# Redesigning a minibinder against a Bacillales universal stress protein

The target was a universal stress protein from Bacillales.

Target sequence: MYKHILIPIDGSEQAGKALENAIGLARALSADVRLTVLHVNPALTLNEPVIGMDLEQALEEEGKHILEPAAVKLRAAGFAFDTLTADGDPAAVIVRTAKDADADLIVMGTRGVGIVSELLLGSVSHGVVQHAHCPVLLVK

Starting binder sequence: MSDRELYRELRRDLLEAMSSDSDPSSVRERLEEILLVWGGRFESESARELFEAMLRLAIAEIGDVYIFLPVN

Predicted starting complex, target first:
């Protein structure tokens, strides 16, 4: 039986910590674990026709740059994984991707902005927690 | 009860334990109690294993890892 963990990342330190925690959690499970690392490009949410491929290529290269260190770490850890890029509103894309993949868990960072003593989330993590169909681990 | 219904009941206990303005030792004790009491109530072994792994991680990383269970 597989467990599927979705790990959204944006290049932040918190996303890196989330990946480390996801790897540690995956090692603790007896079931086989598949990991998907997802980067969402919010700059393409306008649905405009792409005029000139230079902008789209630059965003794709930035996504690869963000995803590559995660891929290196996952290969070293020995887990089956996929890397994905997508365009759109990050919270909506994360929730839809998790649902479509039948993810058992989402592991992601919280926003690193000056957080009050209450559990104040960044806008992306807040939207994910509100709408996800599976548990969400938030890593500070 | 189903594992989804169990998540709904658990959600309140987890939110209270993890959003408490308590010191780390008090949070750890409350999470350890949840682990002891709730683990046996899962019908699915795979759901139980995932829940226990998540909770043990939150206990190990008090203040840095938070668990949110689905509402629906």
């Amino acid at each position: 039986m597989y467990k599927h963990i979705l790990i959204p990342i944006d290049g932040s330190e918190q996303a890196g910590k989330a990946l480390e925690n996801a790897i540690g959690l995956a090692r603790a499970l007896s079931a086989d674990v598949r990991l998907t690392v997802l980067h969402v490009n919010p700059a393409l949410t306008l649905n405009e026709p792409v005029i000139g491929m230079d902008l789209e290529q630059a965003l794709e290269e930035e996504g690869k740059h963000i995803l590559e260190p995660a891929a290196v770490k996952l290969r070293a850890a020995g887990f089956a994984f996929d890397t994905l890029t997508a365009d759109g509103d990050p919270a909506a894309v994360i929730v839809r991707t998790a649902k479509d993949a039948d993810a058992d868990l989402i592991v992601m960072g919280t926003r690193g902005v000056g957080i009050v003593s209450e559990l104040l989330l960044g806008s992306v993590s807040h939207g994910v927690v509100q709408h996800a169909h599976c548990p969400v681990l938030l890593v500070k | 009860m189903s594992d989804r219904e169990l998540y709904r009941e658990l959600r309140r206990d987890l939110l209270e334990a993890m959003s408490s303005d308590s010191d780390p030792s008090s949070v750890r004790e409350r999470l350890e109690e949840i682990l002891l009491v709730w683990g046996g109530r899962f019908e699915s072994e795979s759901a139980r294993e995932l829940f226990e792994a998540m909770l043990r991680l939150a206990i190990a990383e008090i203040g840095d890892v938070y668990i949110f269970l689905p509402v629906n």

All structures and binding effects described here came from computational prediction, and none was measured in a laboratory.

## Mutant 1

The Y7K/E49D/L50K/L57M mutant was predicted to bind the target far worse than the starting design, the initial baseline. In the binder's third helix, Glu49 had hydrogen-bonded to target Ser30, Leu50 had rested against target Asp104, and Leu57 against target Asn21 and Leu25. Tyr7, in the first helix, had touched target Pro135. Aspartate shortens the reach at 49, and lysine puts charge where ring and hydrocarbon contacts had been. The mutant had no reliable pose, so these causes remained conjecture.

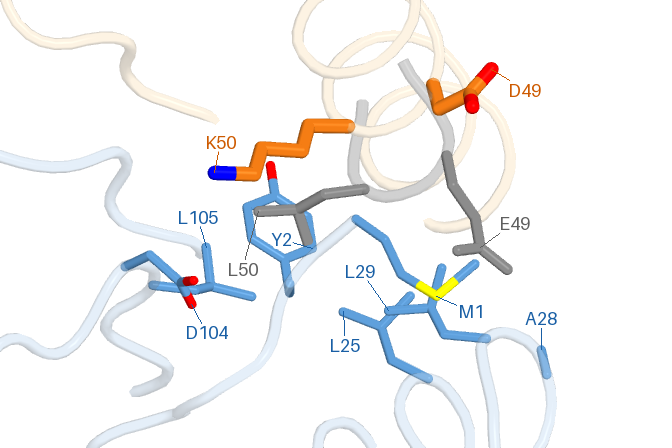
L50K and E49D near target Leu29 and Asp104, with old side chains gray, new ones orange and target residues blue. Only one of the repeated predictions is pictured each time, with dashes for its possible hydrogen bonds; some don't hold up in repeat predictions, and the text doesn't count them.

## Mutant 2

Relative to the baseline, L50F, L57E, Y66L and L69R seemed in the model to strongly disfavor complex formation. No dependable pose emerged. Binder Leu57 and Leu69 had lain against target Leu25 and Pro135, nonpolar surfaces that offer little to a charged replacement. Binder Tyr66 also gave up the ring that had touched target Leu119, while position 50 grew bulkier.

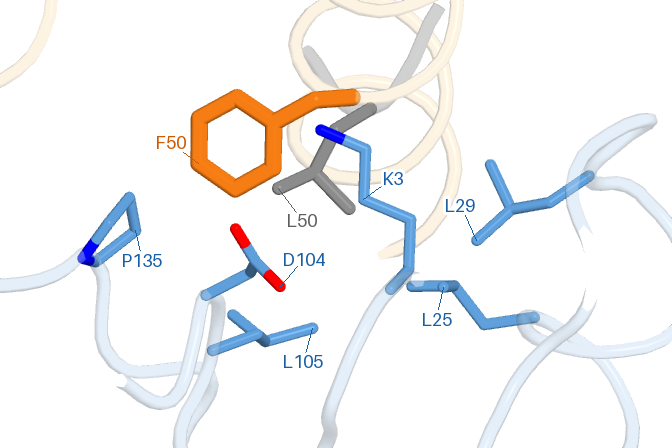
L50F laid onto the baseline pose, near target Leu29, Asp104 and Leu105.

## Mutant 3

When it came to Y7F, A53H, L57E and F68Y, predicted binding got much worse, and the binder could not be placed with confidence. Phe68, on the binder's strand, had nestled against target Leu119, Val129 and Leu138, where an added hydroxyl might lack a partner. Binder positions 53 and 57, both facing target Leu25, became more polar as well.

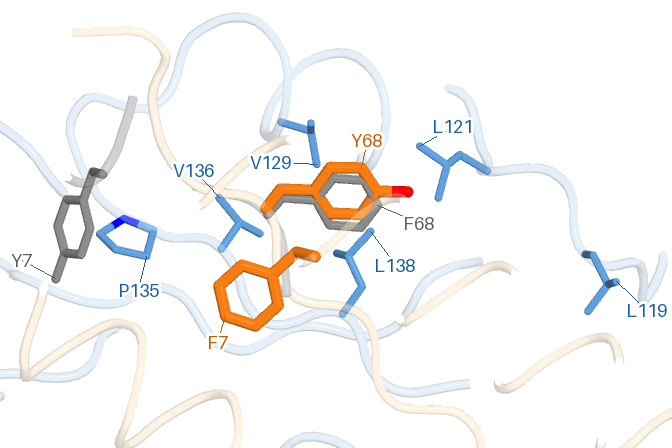
F68Y and Y7F with target Leu119, Val129, Pro135 and Leu138.

## Mutant 4

The E61A/D64Y/Y66F/F68W mutant was expected to bind far more weakly, and its pose was uncertain. Binder residues 64, 66 and 68 had formed backbone hydrogen bonds with target Lys140, Leu138 and Val136, pairing with a target strand. Such bonds need no particular side chain, but larger rings at 64 and 68 may have hindered the close approach they require.

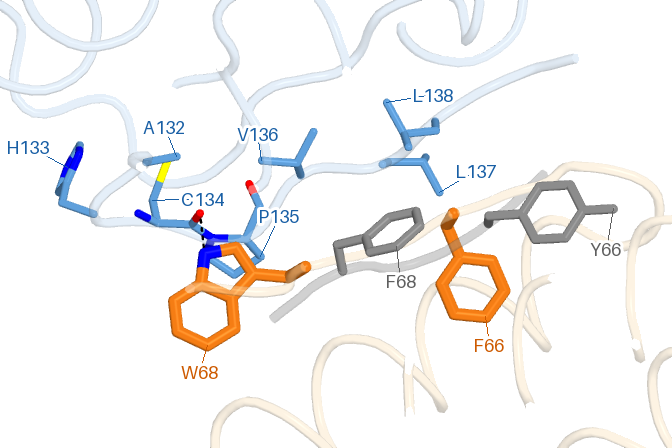
F68W and Y66F with target residues Ala132 through Leu138.

## Mutant 5

Against the baseline, S46A, A47V, I67A and L69Y appeared to make the predicted complex much less favorable. Alanine removed the hydroxyl of binder Ser46, which had hydrogen-bonded to target Lys3, and most of binder Ile67, which had leaned on target Leu137. Either loss could have mattered, though no credible pose was available to tell.

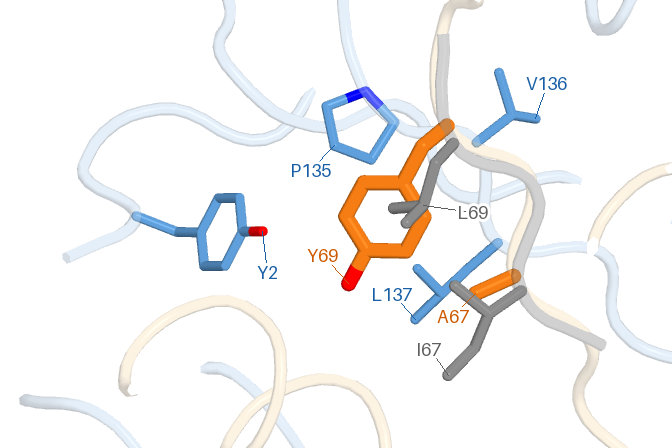
I67A and L69Y near target Pro135, Val136 and Leu137.

## Mutant 6

With M54L, D64E, Y66F and L69M, predicted binding stayed about where it was, and the baseline was retained. Binder Leu54 still met target Leu25, Leu105 and Leu137, though no longer Pro135, which binder Met69 continued to touch. Binder Glu64 and Phe66 preserved the backbone pairing, and the ring moved from target Leu119 to Leu120 and Lys140. Each substitution kept its residue's chemical character, which probably explains the tolerance.

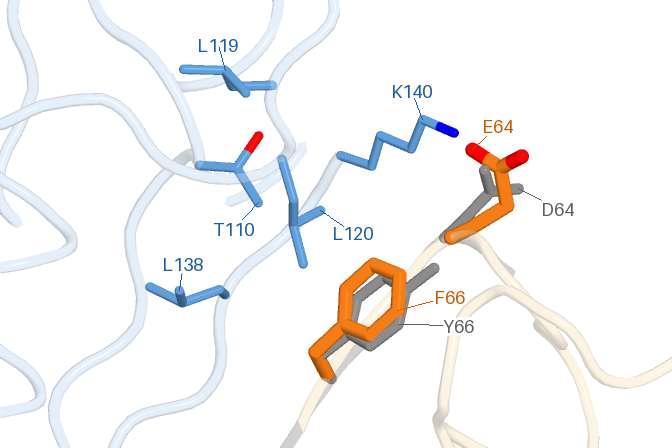
Y66F and D64E near target Leu119, Leu120, Leu138 and Lys140.

## Mutant 7

The L50W/L57F/E61A/Y66L mutant bound much worse in the prediction. Binder Trp50 spread across target Lys3, Ile5, Leu29, Asp104 and Leu105 and hydrogen-bonded to the Asp104 backbone, while binder Phe57 added target Gly24 and Leu137. Binder Leu66 kept its strand pairing. However, binder Glu49 lost its hydrogen bonds to target Ser30. The large rings may have shifted the helix, and their extra contacts did not compensate.

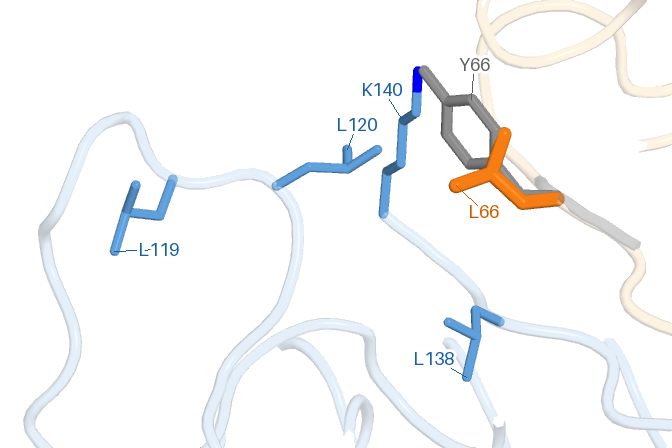
Y66L near target Leu119, Leu138 and Lys140.

## Mutant 8

Compared with the baseline, S46T, E49P, L57R and V65Y were predicted to weigh heavily against complex formation, leaving no trustworthy pose. Proline could not reproduce binder Glu49's bonds to target Ser30 and tends to disrupt the interior of a helix. Arginine brought charge toward target Leu25, and tyrosine added bulk where binder Val65 had only grazed the target strand.

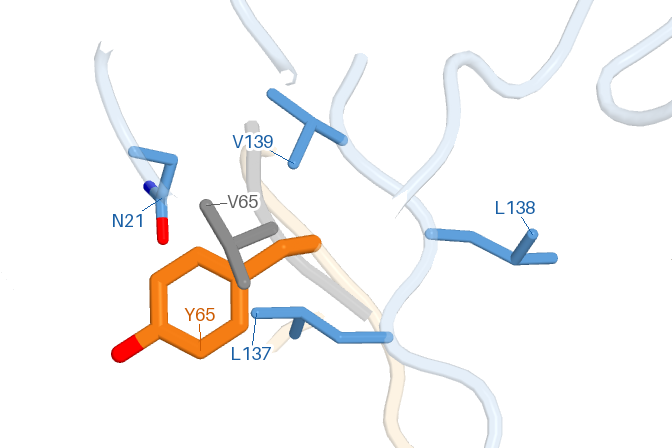
V65Y with target Asn21, Leu137, Leu138 and Val139.

## Mutant 9

As for E49M, L50K, I67V and F68V, predicted binding fell sharply. Binder Met49 traded the bonds with target Ser30 for contact with target Met1. Binder Lys50 formed a salt bridge with target Asp104, but the link from binder Ser46 to target Lys3 vanished. On the strand, Val67 still touched target Leu137, and Val68 kept target Val129 and Leu138 while losing Leu119. The rearranged helix contacts looked the likelier cause.

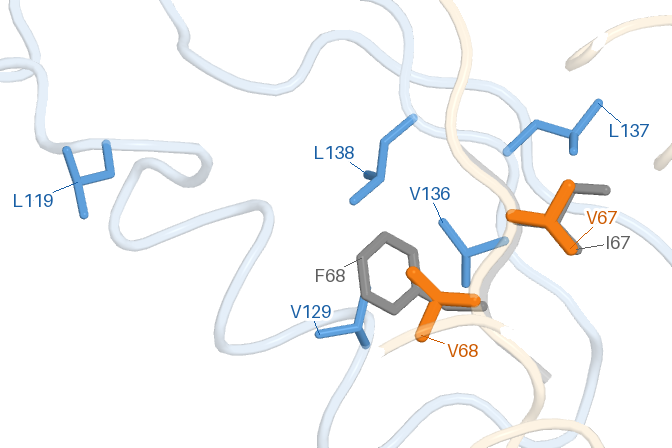
F68V and I67V with target Leu119, Val129, Leu137 and Leu138.

## Mutant 10

The A53L/M54S/Y66S/L69I mutant was computed to bind far worse, with no convincing placement on the target. Binder Met54 had covered a hydrophobic patch of target Leu25, Leu105, Pro135 and Leu137. A small, polar serine would probably leave that patch unfilled, and serine at binder position 66 likewise offered little to target Leu119.

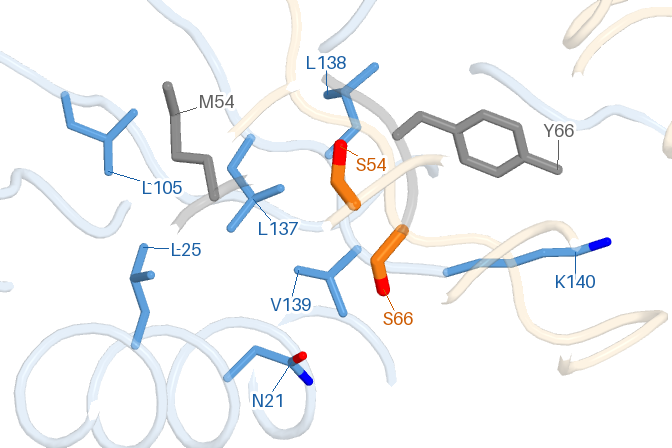
Y66S and M54S near target Leu25, Leu105, Leu137 and Leu138.

## Mutant 11

Relative to the baseline, R4M, Y7S, A53M and M54F seemed to strongly disfavor the modelled complex, whose pose became unreliable. Serine removed the binder ring that had touched target Pro135. Binder positions 53 and 54 both grew beside target Leu25, and a rigid phenylalanine may have fitted less readily than methionine or leucine at 54.

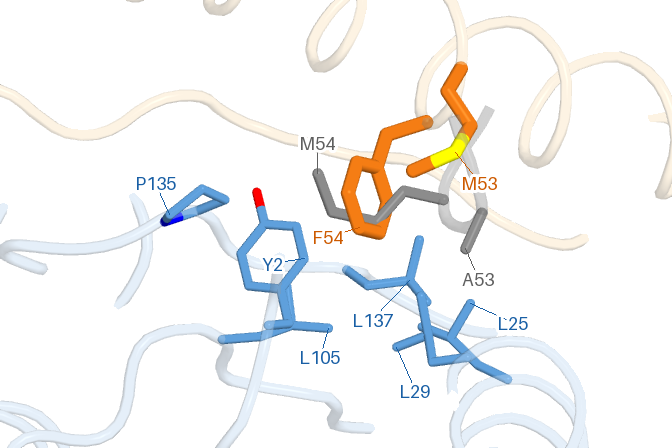
M54F and A53M near target Leu25, Leu29, Leu105 and Leu137.

## Mutant 12

When it came to R12Q, D64E, Y66I and V71K, predicted binding got better, and all four were carried into a new baseline. Binder Lys71 reached from its loop to hydrogen-bond with target Gln130, where valine had made no lasting contact. Binder Glu64 and Ile66 held the backbone pairing, with Ile66 touching target Lys140 in place of Leu119. Binder Leu50 gained target Leu105, while Gln12 stayed clear of the interface. The new hydrogen bond and isoleucine's preference for strands may both have helped, but neither was tested alone.

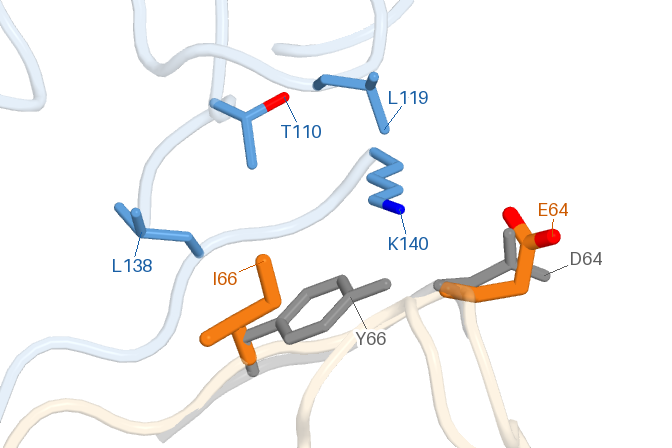
Y66I and D64E near target Leu119, Leu138 and Lys140.

## Mutant 13

The L50A/L57Q/E64D/F68V mutant was predicted to bind much worse than the new baseline. Binder Ala50 left target Asp104 and Leu105 for Tyr2. Binder Gln57 hydrogen-bonded to target Asn21 but gave up Leu25, and the binder's bonds to target Lys3 and the Ser30 backbone disappeared. Binder Asp64 and Val68 stayed paired with the target strand, so the loss of helix packing was the more plausible explanation.

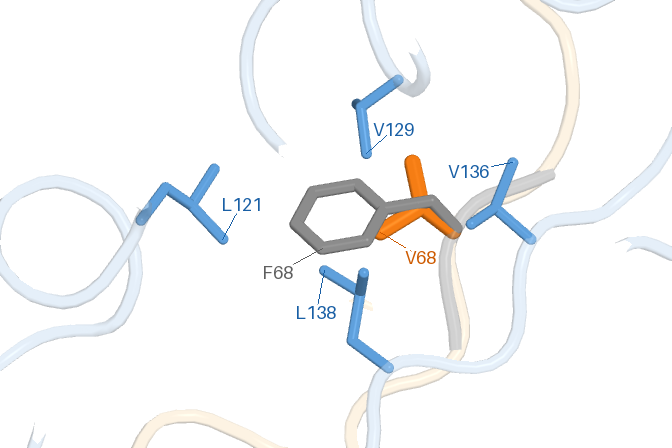
F68V with target Leu121, Val129, Val136 and Leu138.

## Mutant 14

Against the baseline, L57F, E64Y, I66L and F68G appeared to disfavor the predicted complex severely, and no firm pose was found. Glycine left binder position 68 without a side chain for target Val129, and its flexibility may have loosened the pairing with target Val136. The new rings at binder positions 57 and 64 could also have contributed.

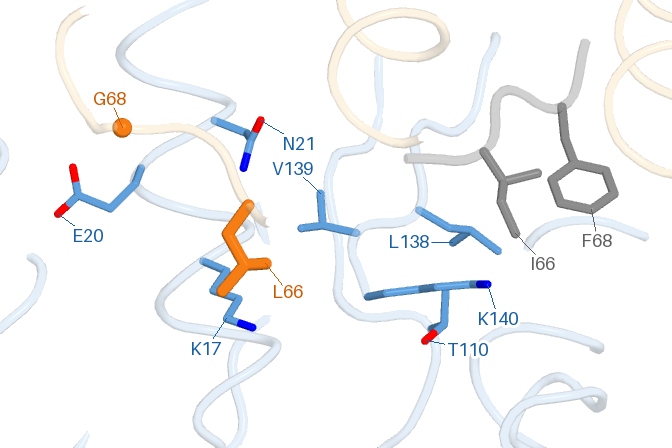
F68G and I66L laid onto the baseline pose, near target Asn21, Leu138 and Lys140.

## Mutant 15

With R4M, Y7T, E49R and L50I, expected binding got far worse. Binder Arg49 bonded to the target Leu29 backbone in place of Ser30 and brought positive charge close to target Lys3, a likely repulsion. Binder Ile50 kept target Asp104 but exchanged Leu105 for Lys3 and Leu29. The first helix also let go, losing Arg4's bond to the target His133 backbone and Tyr7's contact with target Pro135.

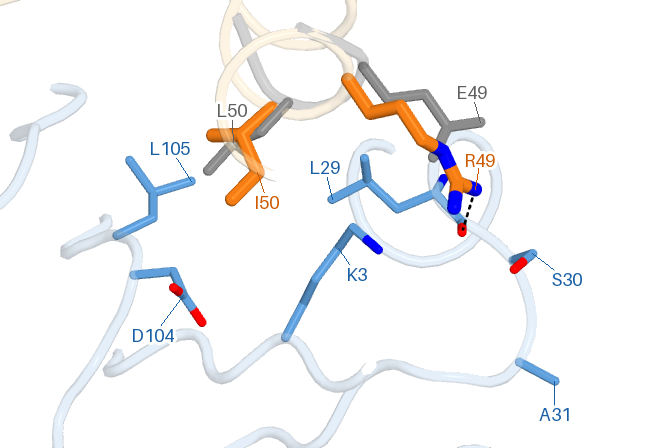
L50I and E49R near target Lys3, Leu29, Ser30 and Asp104.

## Mutant 16

The E45P/A53E/E61N/F68V mutant was predicted to bind better and became the baseline, with all four substitutions kept. Binder Glu53 lay against target Ala28 and Leu29, which alanine had only brushed, and binder Glu49 gained a hydrogen bond to the target Ala31 backbone. Binder Val68 lost target Leu138 but held Val129 and the pairing with Val136. Binder Pro45 made no persistent contact, and Asn61 just grazed target Asn21.

A better-seated helix may explain the gain. F68V had also appeared in mutants 9 and 13, which suggested that its helix companions mattered more than the valine itself.

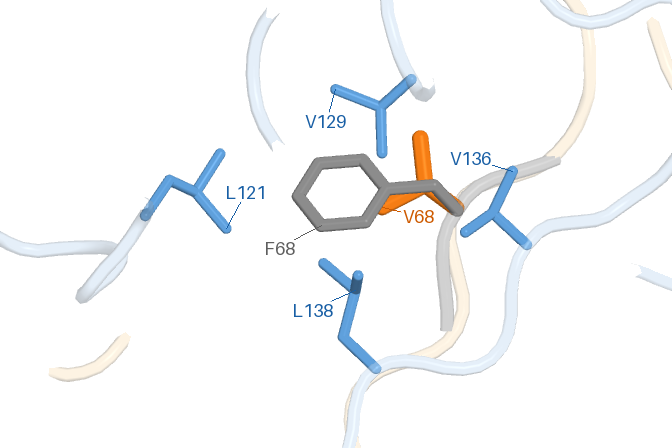
F68V beside target Val129, Val136 and Leu138.

## Mutant 17

Relative to this baseline, Y7R, A47S, I67P and K71M seemed in the prediction to strongly disfavor complex formation. Binder Arg7 abandoned target Pro135, Met71 could not replace lysine's bond to target Gln130, and Glu49 lost its bond to target Ala31. Binder Ser47 and Pro67 touched the target only lightly, like their predecessors, although proline may have strained the strand.

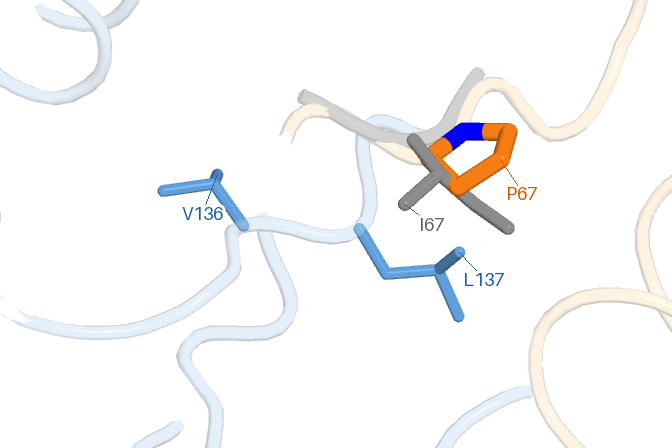
I67P beside target Val136 and Leu137.

## Mutant 18

As for S46A, E49G, E64L and P70D, computed binding dropped steeply, and the pose was no longer dependable. The helix substitutions removed the binder side chains that had bonded to target Lys3, Ser30 and Ala31. Aspartate also put charge where binder Pro70 had fitted against target His133, Cys134 and Pro135. Both regions were probably destabilized.

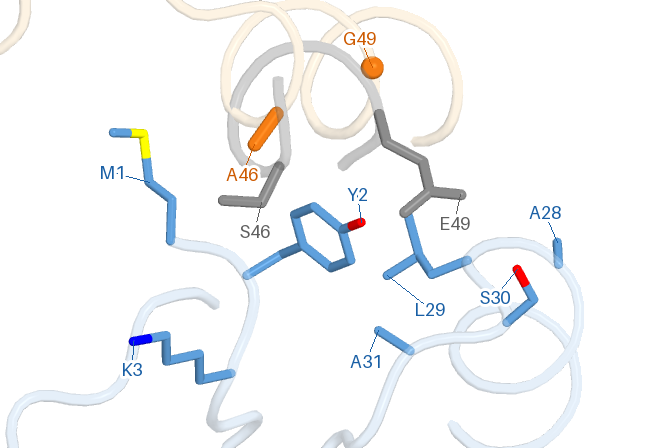
E49G and S46A near target Lys3, Leu29, Ser30 and Ala31.

## Mutant 19

The D21S/L50M/G63A/L69I mutant was predicted to bind worse, so the baseline stood. Binder Met50 kept target Leu29 but exchanged Asp104 for Lys3. Binder Ile69 lost target Pro135, neighboring Pro70 slipped from target His133 and Pro135 toward Ala132, and Lys71 lost target Gln130. Isoleucine's branching near the backbone may have redirected this loop. The contacts at binder positions 21 and 63 were essentially unchanged.

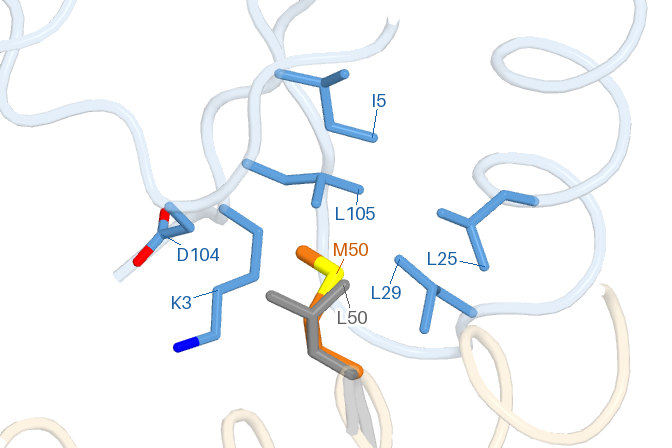
L50M near target Lys3, Leu29, Asp104 and Leu105.

## What the predictions favor against this target

Mutant 16 was the best design overall, combining R12Q, E45P, A53E, E61N, D64E, Y66I, F68V and V71K. It had a confidently modelled interface and was predicted to bind better than the start.

Final binder sequence: MSDRELYRELRQDLLEAMSSDSDPSSVRERLEEILLVWGGRFESPSARELFEEMLRLAIANIGEVIIVLPKN

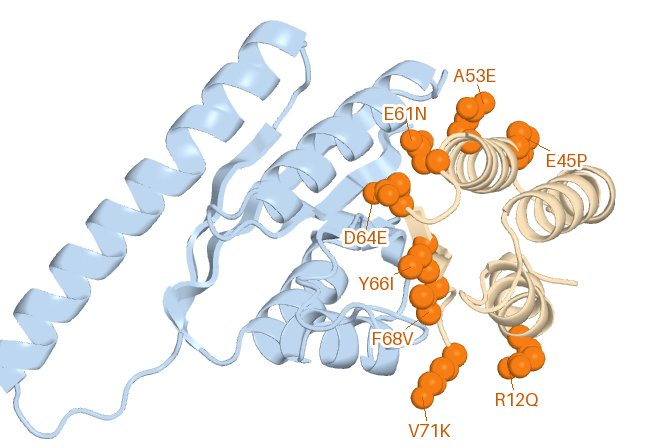
The final complex, with the target pale blue, the binder pale orange and side chains that differ from the start as orange spheres.

Because substitutions always came in groups, the preferences at single positions are inferences. The predictions favored a binder strand paired through residues 64, 66 and 68 with target Lys140, Leu138 and Val136. Glutamate or aspartate suited 64, and hydrophobic side chains suited 66 and 68, where isoleucine and valine sufficed against target Leu119 and Val129. Binder Tyr7, Leu69 and Pro70 gathered around target Pro135, and Lys71 supplied a donor for target Gln130.

On the binder's third helix, the predictions favored Ser46 for target Lys3, Glu49 for target Ser30 and Ala31, and the longer Glu53 against target Ala28 and Leu29. They also favored medium-sized, nonaromatic hydrophobes: leucine at 50 and 57, and methionine or leucine at 54, facing the patch around target Leu29, Leu105 and Leu137.

Every mutant that replaced binder Tyr7, Ser46, Glu49, Leu50, Leu57 or Ile67 was predicted to bind worse. The results also argued against large rings in the helix's hydrophobic face, positive charge near target Lys3, glycine or proline within the strand, and new contacts gained at the cost of the hydrogen bonds to target Ser30.